# Substitutions in a minibinder against a Kocuria MoaD/ThiS family protein

Target, a MoaD/ThiS family protein from Kocuria: MTVHYFAAAKAARGVETEELDISDLGNGSPTTLADVLAHLGSAHTEGRASGKTLTEVFARCTFLVDGTSSRREDAVPSTGRLDIMPPFAGG

Starting minibinder, 92 residues: GDWRVQIIDGDVPVRIYDVTVEGDIIRYKIEVNGKTYDVTVNKKDLPELYNVTAEERAKGIRYYQIFTDSDGNRFFIVFSDQRKIVWVVRLN

Predicted complex (target, then binder):
């Protein structure tokens, strides 16, 4: 699965994109978005963006799985794309 | 009136303009790398955003569109009628 980070999520992770093998994250069940986010948050604990951890930033993000807005309980494909979008500021 | 367009994550060569909303119908022009597209969407056909924050709900943010141009460039687009703002993120 390819993960793409935008704006504050990119700042918190320190990269724009990464490849992630999610095959084992569901422990034999279909891997969910929650499983992926928990894995990413546990793997990257530094407070990069103004002292916020990746897990803290995720609380305010929108998530697209293959271009579809997804809930944390939704299954994600192993070959899919995850986009981690920041909150919509401005206006 | 004029809509404000915000491009998230830098200088993407995209313009959105001539945005109009009549009831549930949104019309706009989008220019990508010098090519212009006329788009019409019905809000009733747009998918809803999940995990929208209280701040985003207060701005009337609920729906999104994935626009794909003829060259395969993909854009995540969010409209707020209330604020007259369009947010755009290039996905690829």

The site on the target includes strand residues F6, T62, L64, R81, D83 and M85, the G67–R72 loop, and the C-terminal tail from P86 to G91. All structures and outcomes here are computed predictions, not measurements. Each variant is built on and compared with the parent, the best design so far.

## Q6R and T36V

Binder Q6, on the first strand, grazes target G91, while binder T36 has no lasting contact. The variant is predicted to bind better and becomes the parent. R6 brushes target A89, G90 and G91, and V36 stays out of contact. Arginine may suit the tail's terminal carboxylate, but neither substitution is tested alone.

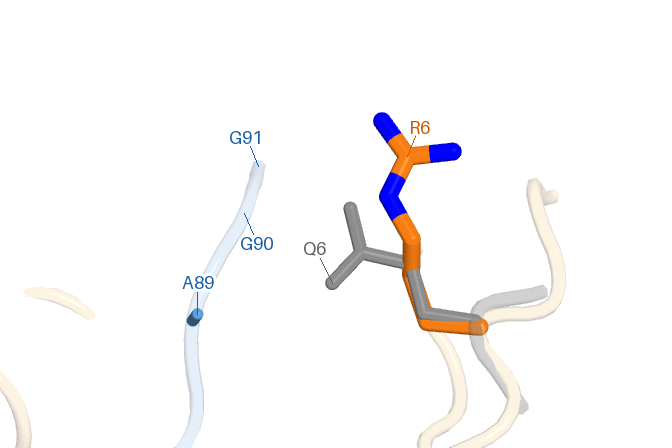
Q6R beside target A89, G90 and G91, with the old side chain gray, the new one orange and target residues blue. In every panel, a dashed line is a polar contact in that particular model; the text counts only contacts that most of the models share.

## Y50F

Binder loop residue Y50 lies against target S69, S70 and R71, with a backbone hydrogen bond to S69. The modelled interface is about as good as before, and the parent stays. F50 keeps these contacts, so the hydroxyl appears dispensable.

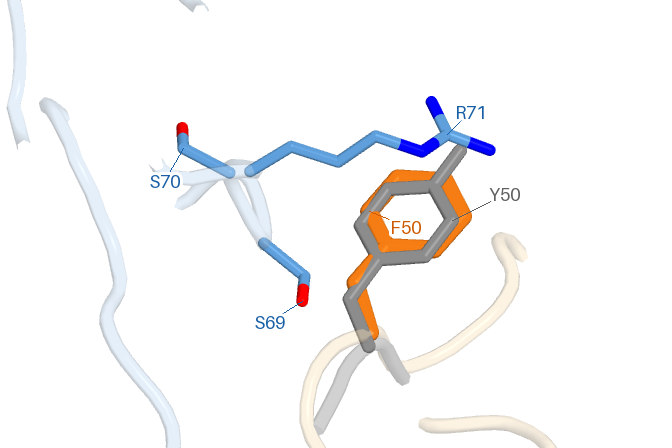
Y50F with target S69, S70 and R71.

## F76L

Binder strand residue F76 rests on target L64, M85 and F88. With leucine, the design is predicted to bind worse. L76 reaches the same residues, but probably fills this hydrophobic patch less fully than a ring.

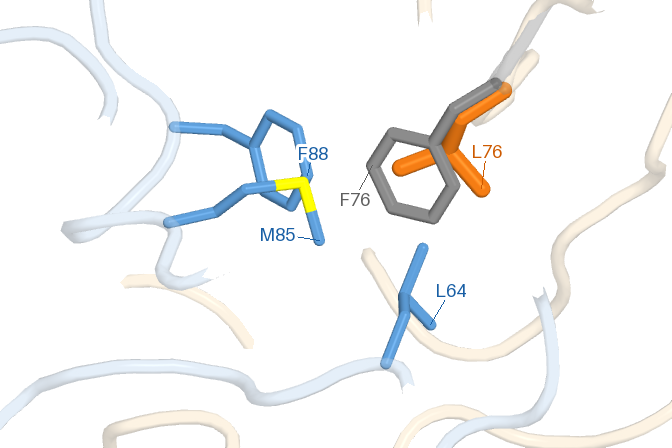
F76L with target L64, M85 and F88.

## F76Y

Here a hydroxyl is added to the ring facing target L64, M85 and F88. The result is a predicted loss. Y76 retains those neighbors, but binder E56 leaves target P87 and F88 and pairs with R60. A polar tip may fit poorly in these nonpolar surroundings.

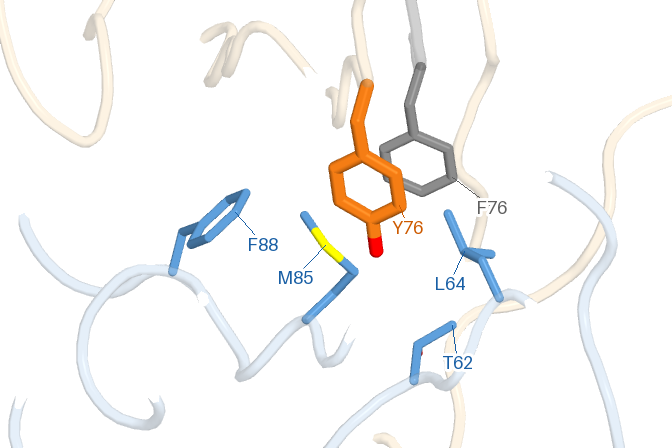
F76Y with target T62, L64, M85 and F88.

## T53W and V78Y

Binder loop residue T53 touches target R60 and P87, and strand residue V78 touches target F88. The modelled interface deteriorates sharply. W53 lies across target T62, M85, P86 and P87, while Y78 loses contact and binder L49 leaves target F88. The added bulk may disturb the fit around the tail.

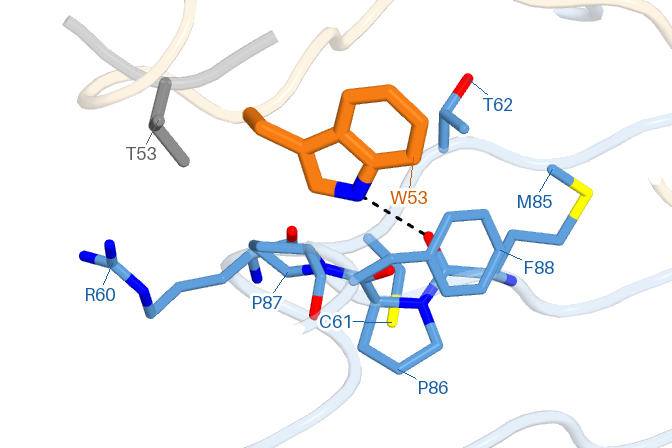
T53W with target R60–T62 and M85–F88.

## L49T, Y64Q and V78W

Binder L49 and V78 both contact target F88. Binder loop residue Y64 meets target T68 and S69, hydrogen-bonding to the S69 backbone. This variant is far less likely to bind, by the model. It has no reliably predicted placement, so new contacts cannot be read, though altering two partners of target F88 may contribute.

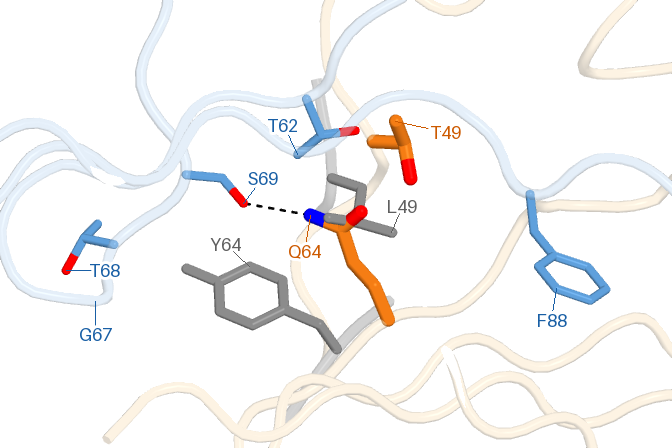
Y64Q and L49T with target T62, G67–S69 and F88.

## E48V and V89T

Binder E48 skims target S69 from a loop, and strand residue V89 sits against target F6 and M85. A large predicted loss follows. V48 still skims S69, but T89 keeps only M85, and binder I8 and D9 lose contacts too. Threonine is similar to valine in shape, so its polarity may be the difficulty.

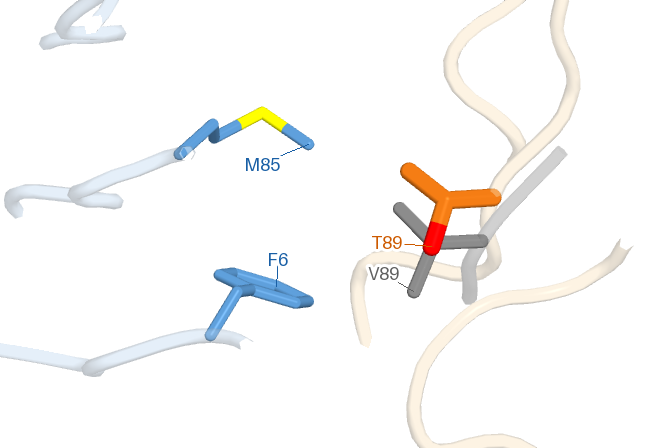
V89T with target F6 and M85.

## Y50L, R74I and F76V

Binder Y50 lines target S69–R71, R74 lightly touches target D66 and G67, and F76 covers target L64, M85 and F88. The design is predicted to bind much worse. L50 keeps the loop contacts, I74 has none, and V76 only just reaches L64 and M85. Underfilling that patch would agree with F76L, although the other substitutions may contribute.

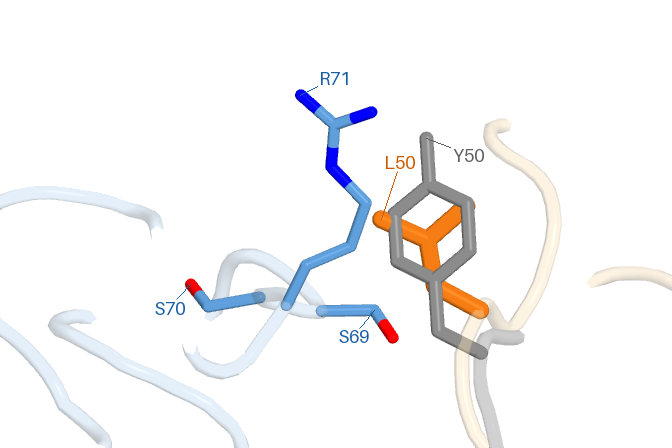
Y50L with target S69, S70 and R71.

## E56Q

Binder helix residue E56 contacts target P87 and F88 and hydrogen-bonds to the F88 backbone. The modelled interface improves, and this variant becomes the parent. Q56 makes the same contacts, so they do not explain the gain. A neutral amide may be easier to bury beside these nonpolar residues than a carboxylate.

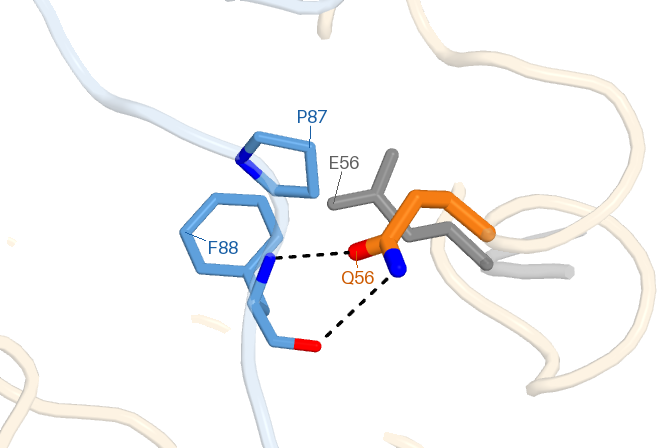
E56Q with target P87 and F88.

## Y50L and Y64H

Both binder tyrosines touch and hydrogen-bond to target S69, and in this parent Y50 also bonds to target R71. Replacing them gives a large predicted loss. L50 lacks the R71 bond, H64 bonds to the target G67 backbone instead of S69, and binder Q56 and K59 lose bonds to the tail. The smaller side chains may hold the target loop less securely.

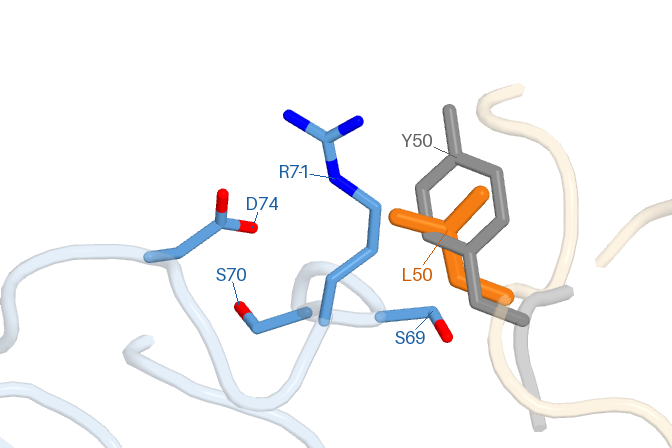
Y50L with target S69, S70, R71 and D74.

## I61V, I66N and W87F

Binder I61 and W87 contact target F88, W87 also hydrogen-bonds to the target A89 backbone, and I66 grazes target G67. The variant is less likely to bind, by the model. V61 keeps its contact and N66 bonds to the G67 backbone. F87 touches F88 and A89 but has no indole NH to donate, one possible cause.

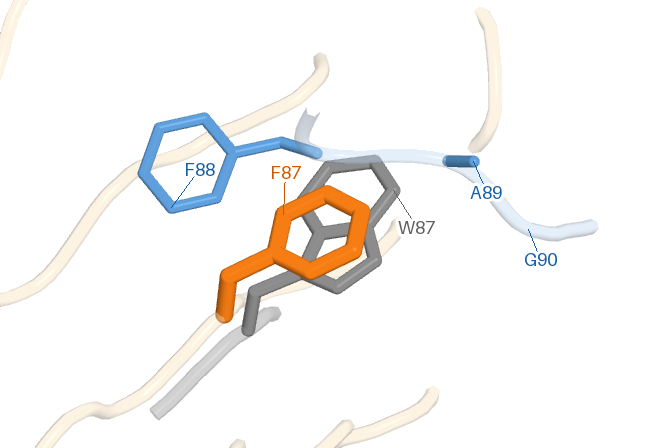
W87F with target F88, A89 and G90.

## Y50F and Y64F

Binder Y50 hydrogen-bonds to target R71, and Y64 to the target S69 backbone. Without their hydroxyls, the design is predicted to bind worse. Both bonds disappear, though the rings stay against the loop and F64 also reaches target L64. Since Y50F was neutral in an earlier parent, the Y64 hydroxyl is the likelier cause.

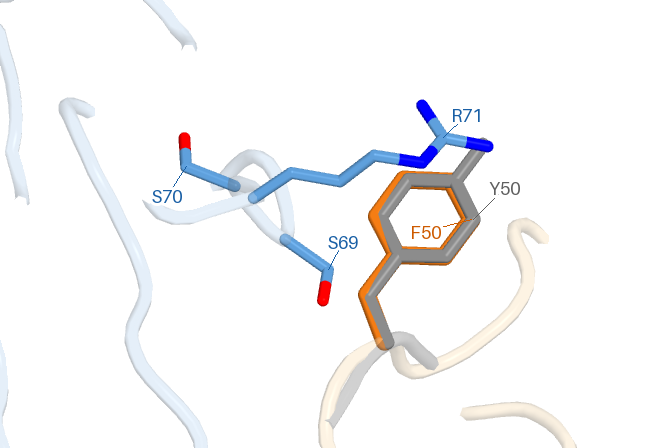
Y50F with target S69, S70 and R71.

## D9Q and I66S

Binder loop residue D9 touches target F6 and A7, bonds to the A7 backbone and forms a salt bridge with K10. Binder I66 skims target G67. The modelled interface deteriorates greatly. Q9 keeps F6 and the backbone bond but not the salt bridge, and S66 still skims G67. Binder K59 and I85 also lose tail contacts, and the cause remains unclear.

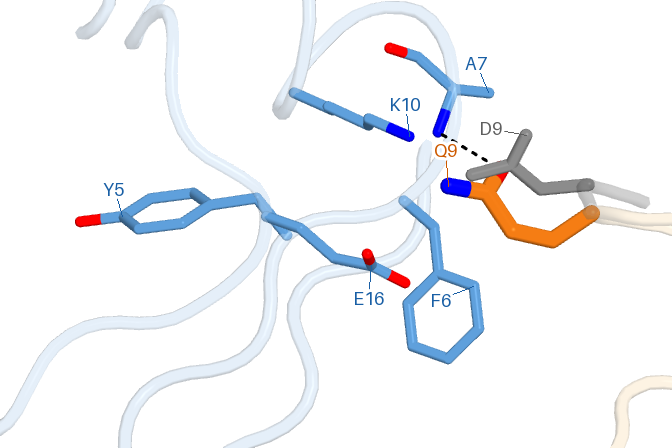
D9Q with target Y5, F6, A7, K10 and E16.

## Y50S, I61Y and R90Y

Binder Y50 lies along target S69–R71, I61 meets target F88, and R90 brushes target F6. The combination is a predicted loss. S50 stays on the loop and Y90 still brushes F6, but Y61 makes no lasting contact, and binder L49 and Q56 lose interactions with target F88. A ring at binder position 61 may be too bulky.

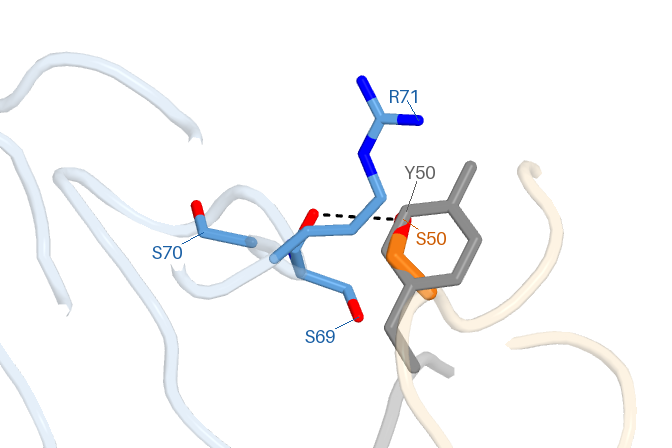
Y50S with target S69, S70 and R71.

## L49H, K59W and I61F

Binder L49 contacts target T62 and F88, helix residue K59 bonds to the target G90 backbone, and I61 touches target F88. By the model, this variant is much less likely to bind. The binder shifts, with H49 bonding to target T62 and P86 while W59 and F61 lose contact. Rings at these positions may disrupt the seat for the tail.

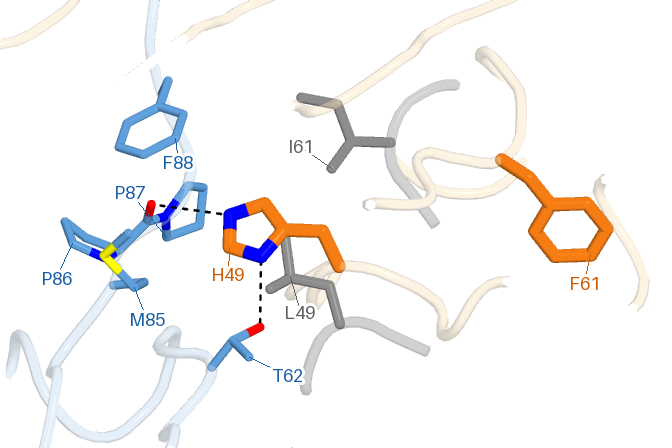
L49H and I61F with target T62 and M85–F88, the old binder overlaid on the new pose.

## R6Q, Y50H and Y64W

Binder R6 grazes target A89 and G90, Y50 bonds to target S69 and R71, and Y64 bonds to target S69. The variant is predicted to bind far worse. Q6 still grazes the tail, H50 loses the R71 bond, and W64 touches target T68 and S69 without a hydrogen bond. That missing bond echoes the Y64F variant, but no substitution is isolated.

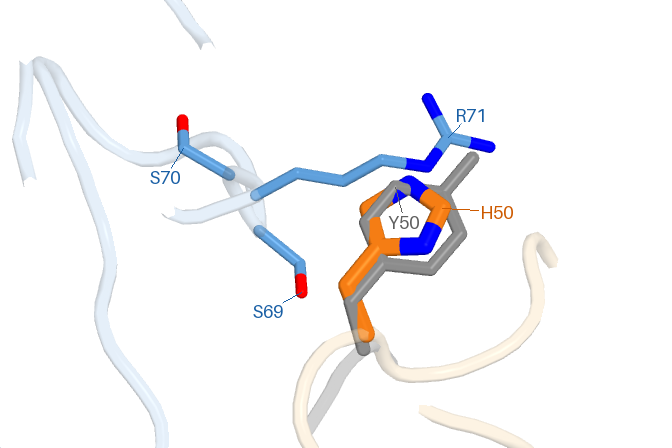
Y50H with target S69, S70 and R71.

## D9S, Y50F and L91F

Binder D9 engages target F6, A7 and K10, and Y50 lines target S69–R71. Binder L91, near the C-terminus, touches target L64 and makes a backbone bond to R81. The result is a predicted gain and a new parent. S9 loses contact altogether, and F50 keeps all but the R71 hydrogen bond. F91 retains the backbone bond and spreads over target F6, L64, D83 and M85. This wider coverage is a plausible, though unisolated, reason, and the K10 salt bridge appears dispensable here.

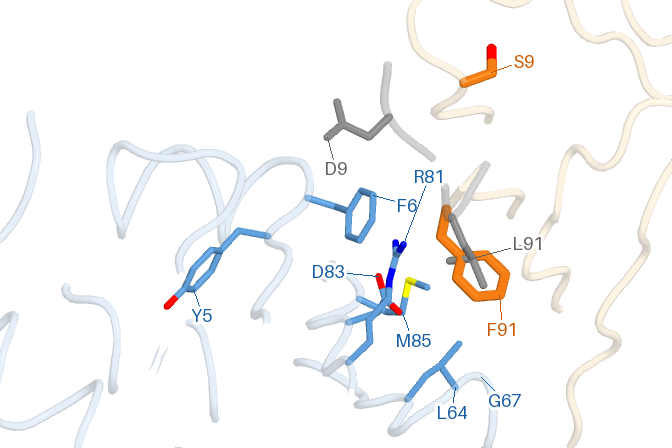
L91F and D9S with target Y5, F6, L64, G67, R81, D83 and M85.

## F76L and N92L

Binder F76 now rests on target L64 and M85, and N92 makes a backbone bond to target R81. The modelled interface deteriorates markedly. L76 touches target L64, M85 and F88, and L92 keeps the bond, but binder R4 and I85 lose target G90. The smaller side chain at 76 probably contributes, as it was unfavorable alone.

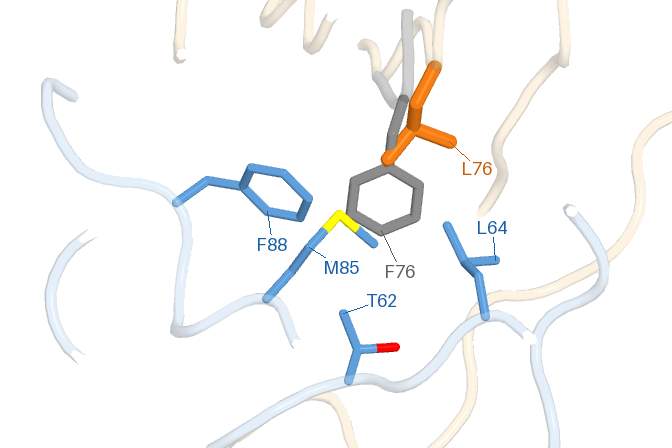
F76L with target T62, L64, M85 and F88.

## The final design

The best design carries Q6R, D9S, T36V, Y50F, E56Q and L91F. It is predicted to bind far better than the start, with a confidently modelled interface.

Final sequence: GDWRVRIISGDVPVRIYDVTVEGDIIRYKIEVNGKVYDVTVNKKDLPELFNVTAEQRAKGIRYYQIFTDSDGNRFFIVFSDQRKIVWVVRFN

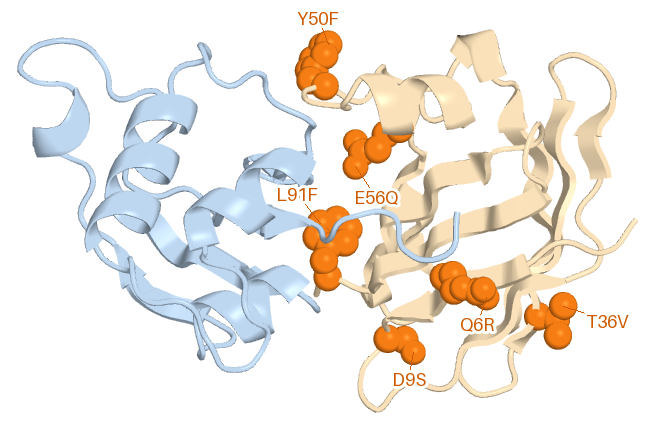
The final complex, with the target pale blue, the binder pale orange and side chains that differ from the start as orange spheres.

## What this target wants

The predictions favor nonpolar cover for target F6, L64 and M85, supplied by binder F76, V89 and F91. Phenylalanine at 76 outperforms both leucine and tyrosine, while the evidence at 89 and 91 comes from combined substitutions.

At the target's tail, they favor aliphatic binder residues L49, I61 and V78 around F88, with W87 and K59 bonding to the backbone. Glutamine is preferred to glutamate at binder position 56. Along the target's S69–R71 loop, binder position 50 accepts phenylalanine or tyrosine, while 64 appears to need tyrosine with its hydroxyl.

Changes to avoid, by the model, are shrinking binder position 76 or making it polar and, less certainly, putting threonine at 89 or rings at 49, 61 and 78.